# Substitutions in a minibinder against a TfoX N-terminal domain-containing protein

The starting design is a 72-residue minibinder that lays two helices against its target, a TfoX N-terminal domain-containing protein from Pseudomonadota.

Starting design: SEEARRRFLRRLEIFLNGFEDFLDIFRARVRALILSGESGEAFRRLMREFPRDSRGFLRELRRILRRYRRQQ

Target: MPRRNEFLALVLDLMAALGVISSRAMFGGHGLYCNGLFIAIVTGDKLYFKADAQSQPRFESAGLQRFQYTARGKPVQLMYYAAPAEVYESPQAMAEWGQLALAAAVRARRPARKKLN

Here is the predicted structure of the unmutated complex.
Amino acid sequence: MPRRNEFLALVLDLMAALGVISSRAMFGGHGLYCNGLFIAIVTGDKLYFKADAQSQPRFESAGLQRFQYTARGKPVQLMYYAAPAEVYESPQAMAEWGQLALAAAVRARRPARKKLN
Amino acid sequence: SEEARRRFLRRLEIFLNGFEDFLDIFRARVRALILSGESGEAFRRLMREFPRDSRGFLRELRRILRRYRRQQ
């Protein structure tokens, strides 16, 4: 486990009410899954929720930052948003915001495979 | 059986969705390297990290396939 396991452990504990939560190491951080669906990124002691076009206004209206990788004057952004501080104060708040990420993950579902000839 | 095949396809769909999110992150890392003009150590680090971090996805896929084969 990386040195930051205390923050990851806190996040996993708070998310338990959302569903079956698991994590996977990714690129120096962790990807978080709820019921097998990818819902969040943990990196640099920050949590970012998966978003989509439907949920994005909720995150932006709350002033939450969009996840990005730094580049020379041209950041590369992903549809993930920083969690508001309130999620760390209660499992209920974590679950309420986490439902936005889970709903986005559910909306992103695709058929298991395409027909091949 | 029909139920086993339906369950298998559902598991595969969930796996693919999670793997697509992983690949989106990888693509974003690649784009950041291109835009920064870095091609040395940062690139080599990414090329080590991708197969390392993808091993869990490969294990999950193998487990899904093994479970389906056992149910035939």

Binder helix 1 runs from the target's Leu37 and Arg109, past its Phe38 and Lys50, to the target loop spanning Tyr69 to Leu78. Helix 2 covers the target strand bearing Arg24 and Met26, and both helices meet the target's Phe27 in the adjoining loop.

All structures and outcomes here come from computation rather than measurement. Each mutant carries one substitution in the binder and is compared with the parent sequence, the best design up to that point.

## L16V

Binder Leu16, in helix 1, has no consistent contact with the target. L16V is predicted to leave affinity intact, and the parent sequence stands. Valine also stays clear of the target, which probably explains why the smaller side chain matters so little.

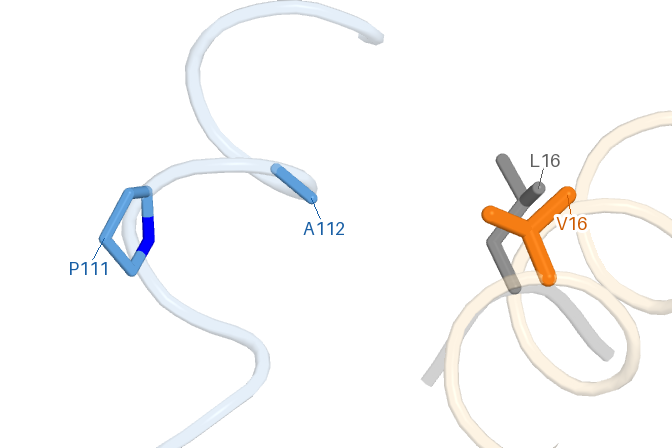
L16V with target Pro111 and Ala112, showing the old side chain in gray, the new one in orange and target residues in blue. In every panel, a dashed line is a polar contact in that particular model; some don't hold up in repeat predictions, and the text doesn't count them.

## L9I

L9I moves the branch point of binder Leu9, a helix 1 residue outside the interface. The predicted effect is a tighter hold on the target, and L9I joins the parent sequence. Isoleucine makes no lasting contact either, so the contacts do not explain the gain.

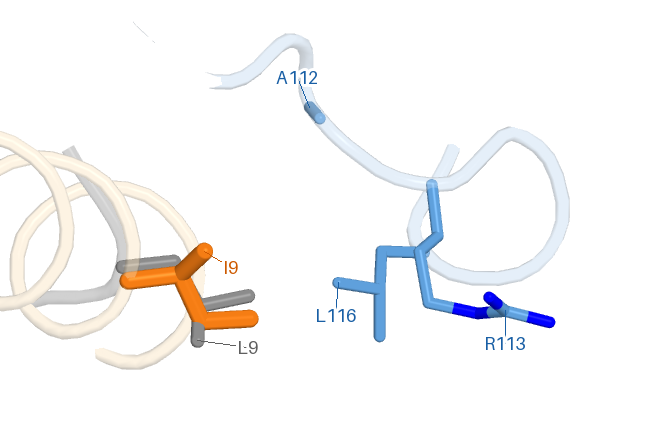
L9I with target Ala112, Arg113 and Leu116.

## F50Q

Binder Phe50, in helix 2, rests against target Phe27. With F50Q, the binder is expected to bind far less tightly, and Phe50 stays. The mutant cannot be placed reliably on the target. A polar amide is probably a poor replacement for an aromatic ring in the hydrophobic pocket that receives Phe27.

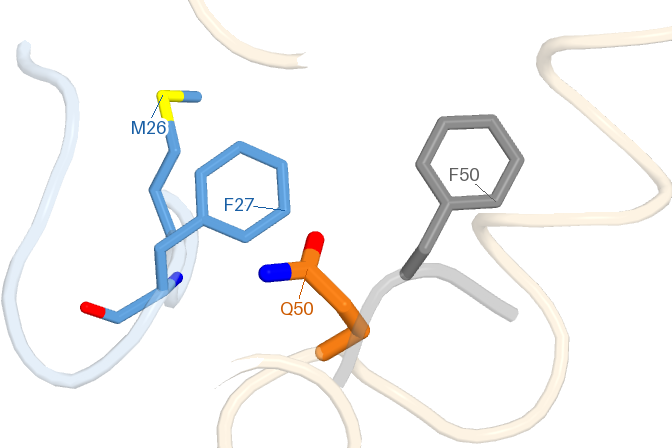
F50Q laid onto the pose of the parent sequence, with target Met26 and Phe27.

## D53E

Binder Asp53, in helix 2, touches target Ala25 and Met26 and hydrogen-bonds to the backbone of Phe27. The D53E variant is predicted to bind on par with the parent sequence and is not adopted. Glutamate keeps these contacts and also leans on Phe27. Elsewhere, binder Glu13 gains a salt bridge to target Arg109, binder Ile25 replaces Phe57 against target Met26, and binder Arg29 loses its bond to the Phe27 backbone. These shifts may cancel out.

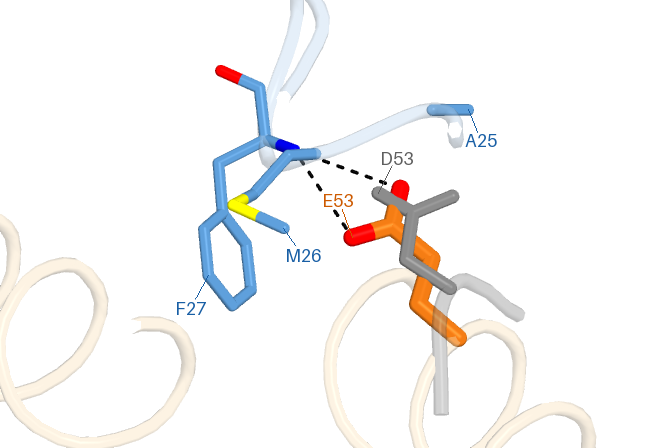
D53E with target Ala25, Met26 and Phe27.

## F26V

Binder Phe26 meets target Phe27 from helix 1. The F26V mutant is expected to bind far less avidly than the parent sequence and is dropped. No dependable bound arrangement emerges. Valine is short and has no ring, so it likely leaves a gap beside Phe27.

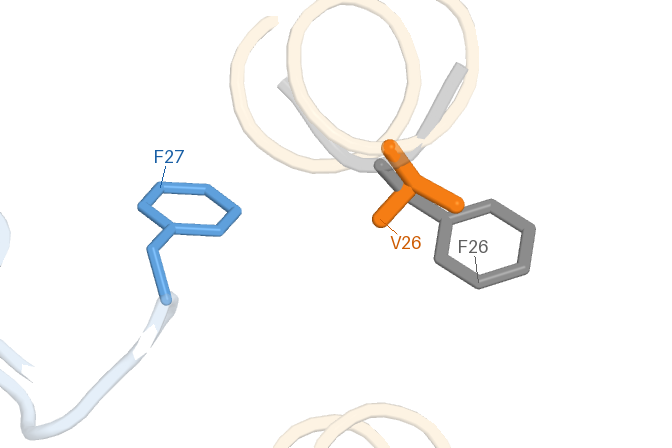
F26V with target Phe27.

## R29S

Binder Arg29, in helix 1, lies against target Tyr69 and hydrogen-bonds to the backbone of target Phe27. R29S diminishes the computed affinity, so arginine stays. Serine forms a hydrogen bond to Tyr69 but no longer reaches Phe27. The long side chain probably helps by spanning the two target loops.

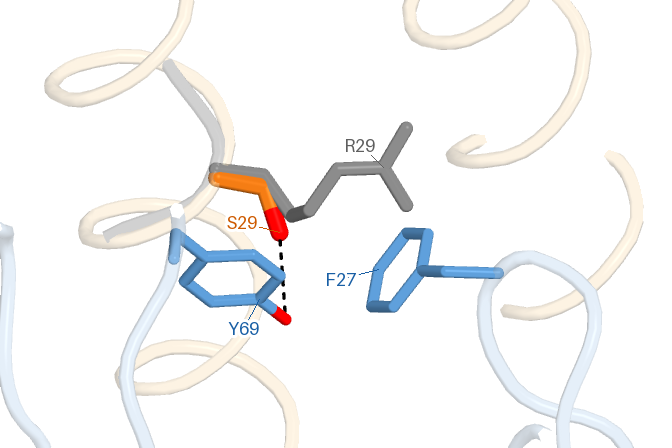
R29S with target Phe27 and Tyr69.

## I14T

I14T puts a hydroxyl into helix 1 where binder Ile14 covers target Gly36 and Leu37. The modelled hold is neither tighter nor looser, and Ile14 is retained. Threonine covers the same residues, although binder Asp53 loses touch with target Ala25. A similar branched shape seems to be enough here.

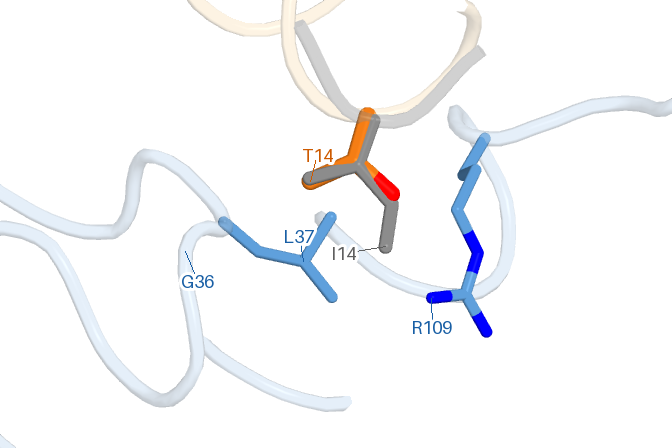
I14T with target Gly36, Leu37 and Arg109.

## F26I

F26I replaces the ring of binder Phe26, which touches target Phe27, with a branched aliphatic side chain. The binder is predicted to bind far less tightly, and Phe26 is kept. As with valine, its position on the target is uncertain. Hydrophobicity alone appears insufficient: the site may need a ring, or the helix may tolerate beta-branching poorly here.

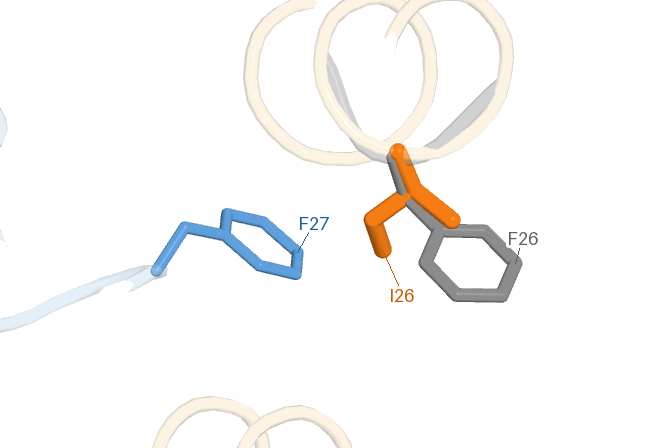
F26I with target Phe27.

## I25F

Binder Ile25, in helix 1, sits on target Phe27, Phe38 and Ile41. The I25F variant is expected to match the parent sequence in binding and is not carried forward. The ring additionally reaches target Met26, Phe67, Tyr69, Leu78 and Tyr80. However, binder Phe57 leaves Met26, binder Gly56 loses its backbone hydrogen bond to target Arg24, and the bond between binder Ser36 and target Arg72 rearranges. Making room for the ring may cost what its extra packing earns.

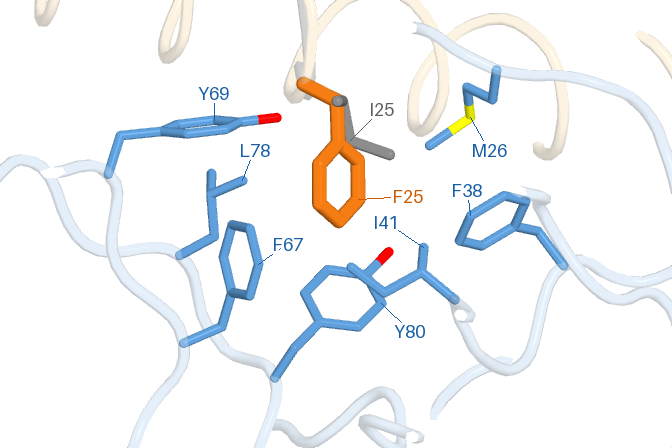
I25F with target Met26, Phe38, Ile41, Phe67, Tyr69, Leu78 and Tyr80.

## F57H

Binder Phe57, in helix 2, contacts target Arg24, Met26 and Tyr33. The F57H mutant is predicted to bind much as the parent sequence does and is set aside. Histidine stays against Arg24 and hydrogen-bonds to it and to Tyr33, while binder Ile25 picks up Met26. Binder Arg29 and Gly56 lose their bonds to target Phe27 and Arg24, respectively, which may offset the new ones.

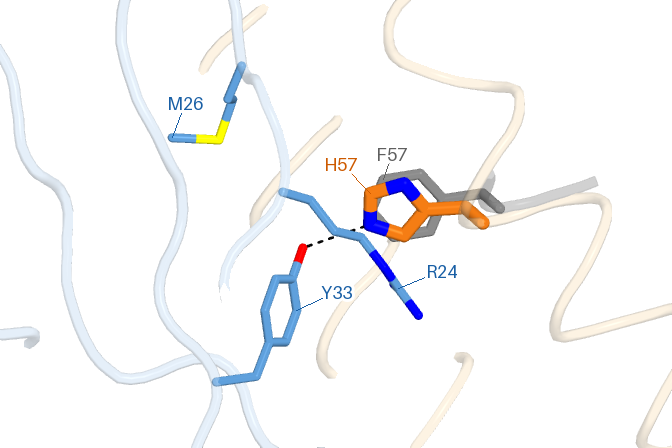
F57H with target Arg24, Met26 and Tyr33.

## G18L

Binder Gly18, in helix 1, only grazes target Tyr33 and Phe38. G18L lowers the predicted affinity, and glycine remains. Leucine presses against target Tyr33 and Leu37, but binder Ile14 comes away from target Gly36 and Leu37, and binder Gly56 loses its bond to target Arg24. The added bulk probably props the binder away from the surface.

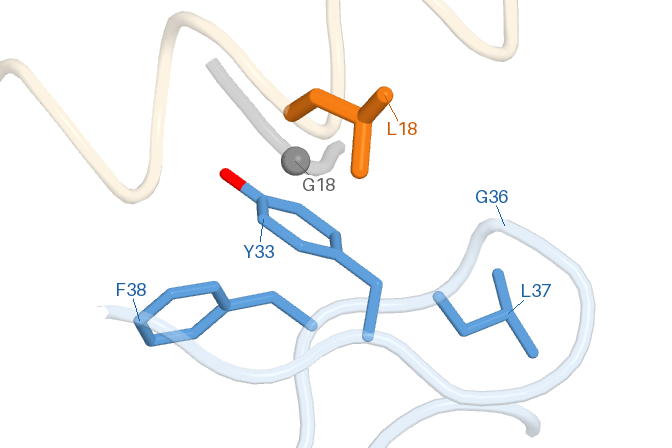
G18L with target Tyr33, Gly36, Leu37 and Phe38.

## F57L

F57L substitutes an aliphatic side chain for binder Phe57, which lies on target Arg24, Met26 and Tyr33. The computed hold is tighter, and F57L joins L9I in the parent sequence. Leucine touches only Arg24, so added contact cannot account for the gain. One possibility is that leucine favors a helix more than phenylalanine or histidine does.

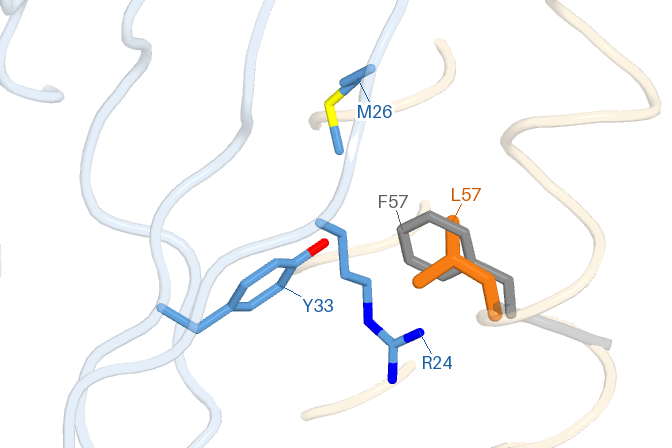
F57L with target Arg24, Met26 and Tyr33.

## S36A

Binder Ser36, at the end of helix 1, brushes target Thr70, Ala71 and Arg72. With S36A, the binder is expected to bind less tightly, so serine is kept. Alanine makes a backbone hydrogen bond to Arg72, and binder Asn17 settles against target Arg109. Neither explains the loss, though the serine hydroxyl may help cap the helix.

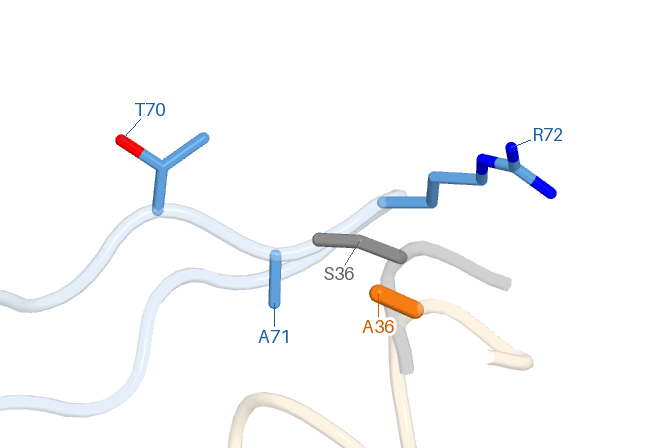
S36A with target Thr70, Ala71 and Arg72.

## E49Q

Binder Glu49, in helix 2, flanks target Phe27. The E49Q variant shows predicted binding level with the parent sequence, which is unchanged. Glutamine flanks Phe27 too, and binder Asn17 gains contact with target Arg109. The shape of this side chain likely matters more than its charge.

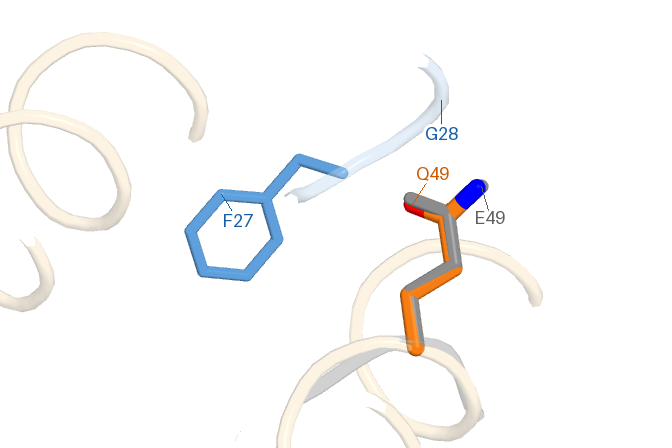
E49Q with target Phe27 and Gly28.

## E13D

Binder Glu13, in helix 1, makes only glancing contact with target Arg109 and Pro111. The E13D mutant is expected to bind about as avidly as the parent sequence and is not taken up. The shorter aspartate has no persistent target contact, which suggests that glutamate contributes little in this background.

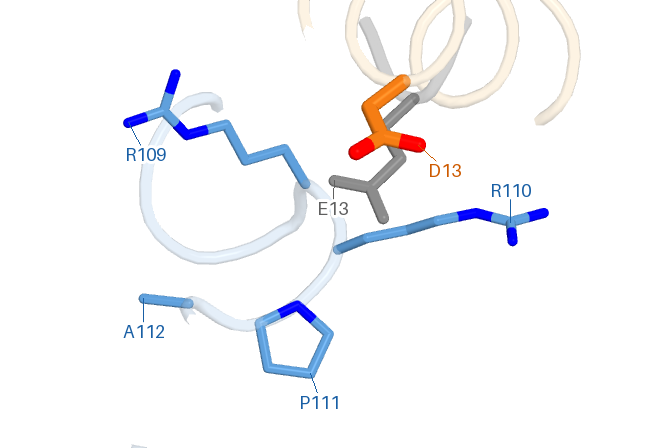
E13D with target Arg109, Arg110, Pro111 and Ala112.

## L35V

Binder Leu35, late in helix 1, rests on Ala71 in the target loop. L35V is predicted to diminish affinity, and leucine stays. Valine still touches Ala71, so no lost partner explains the result. Its shorter reach or lower helix propensity may be responsible.

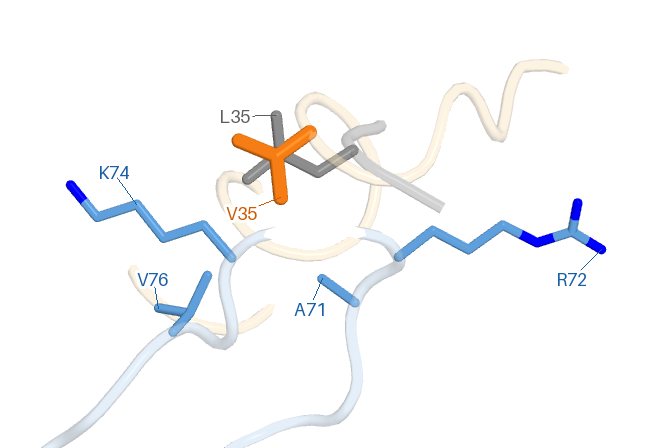
L35V with target Ala71, Arg72, Lys74 and Val76.

## A28Y

A28Y places a large aromatic side chain in helix 1 where binder Ala28 faces target Tyr69 and Leu78. The predicted hold is far looser, and alanine is retained. Tyrosine keeps those neighbors, adds target Phe67, Val76 and Gln77, and hydrogen-bonds to the Tyr69 backbone. Binder Asn17 also meets target Arg109, but binder Arg29 comes off Tyr69. Despite its added contacts, the ring probably disturbs a close fit between helix and loop.

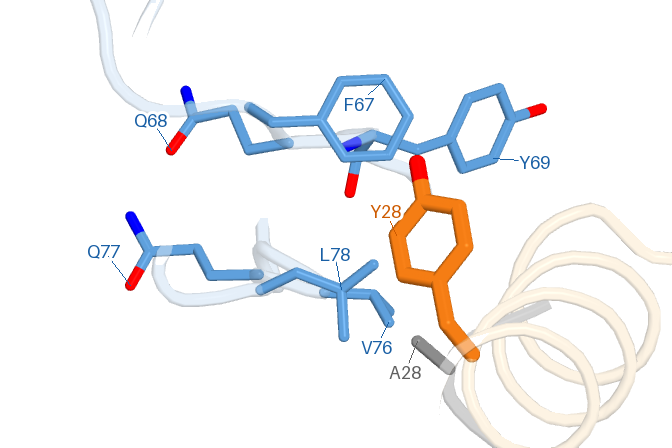
A28Y with target Phe67, Gln68, Tyr69, Val76, Gln77 and Leu78.

## N17Q

Binder Asn17, in helix 1, just skims Ala105, Ala108 and Arg109 on a target helix. With N17Q, the binder is predicted to bind more tightly, and the substitution enters the parent sequence. Glutamine nestles against those residues and target Leu37 and Phe38, and hydrogen-bonds to the Phe38 backbone. Binder Glu13 now lies against Arg109, while binder Asp53 leaves target Ala25. The extra methylene likely lets the amide reach the target strand while filling the space beside the helix.

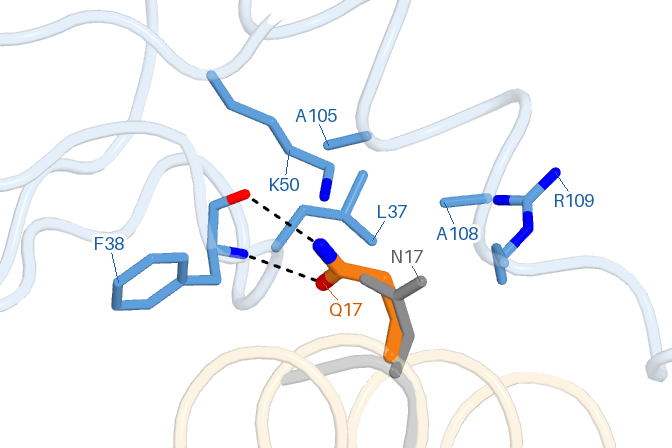
N17Q with target Leu37, Phe38, Lys50, Ala105, Ala108 and Arg109.

## D21E

Binder Asp21, in helix 1, touches target Phe38, forms a salt bridge with target Lys50 and hydrogen-bonds to target Tyr80. The D21E variant is expected to bind more strongly than the parent sequence and is adopted. Glutamate preserves all of these interactions and also packs against Lys50. The longer side chain probably brings the same charge into a more comfortable position.

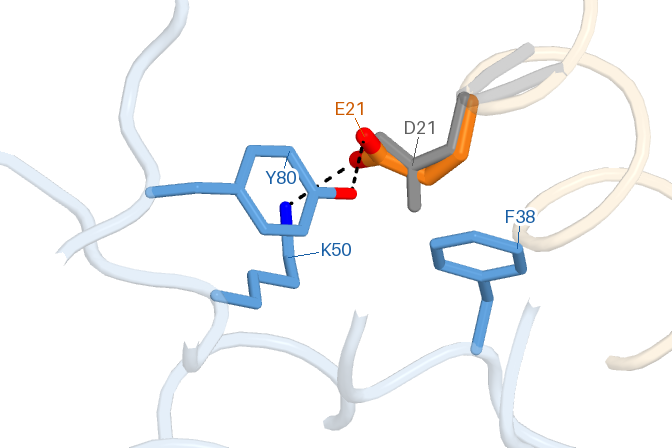
D21E with target Phe38, Lys50 and Tyr80.

## L9I/N17Q/D21E/F57L

The best design overall is L9I/N17Q/D21E/F57L. Its predicted binding is far better than that of the starting design, and its interface is modelled with confidence.

Final design: SEEARRRFIRRLEIFLQGFEEFLDIFRARVRALILSGESGEAFRRLMREFPRDSRGLLRELRRILRRYRRQQ

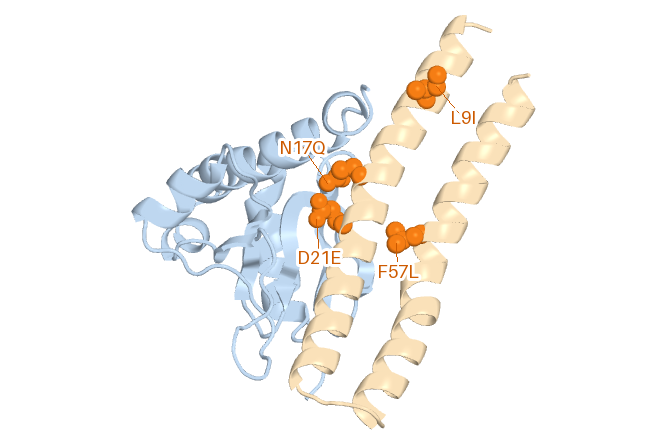
The whole final complex, with the target in pale blue, the binder in pale orange and the side chains that differ from the start as orange spheres.

## What the target wants from a binder

The predictions favor an aromatic pocket around target Phe27. Binder Phe26 and Phe50 appear central to it, with Phe22, Ile25, Leu46 and Glu49 completing the lining. Binder Arg29 and Asp53 hydrogen-bond to the Phe27 backbone. There is some latitude around this pocket: binder position 25 accepts isoleucine or phenylalanine, position 49 an acid or an amide, and position 53 either acid.

Near target Phe38, the predictions favor polar side chains with enough reach: glutamine at binder position 17 to bond with the target backbone, and glutamate at 21 to engage target Lys50 and Tyr80. Leucine is preferred at binder position 57, against target Arg24, and at 35, against target Ala71. Binder Ile9 and Ser36 are also favored, for reasons the contacts do not reveal.

The substitutions to avoid are those that remove the rings at binder positions 26 and 50, shorten Arg29 or Leu35, or add bulk at Gly18 or Ala28, where helix 1 seems to need a close approach. Touching more of this target does not by itself improve predicted binding.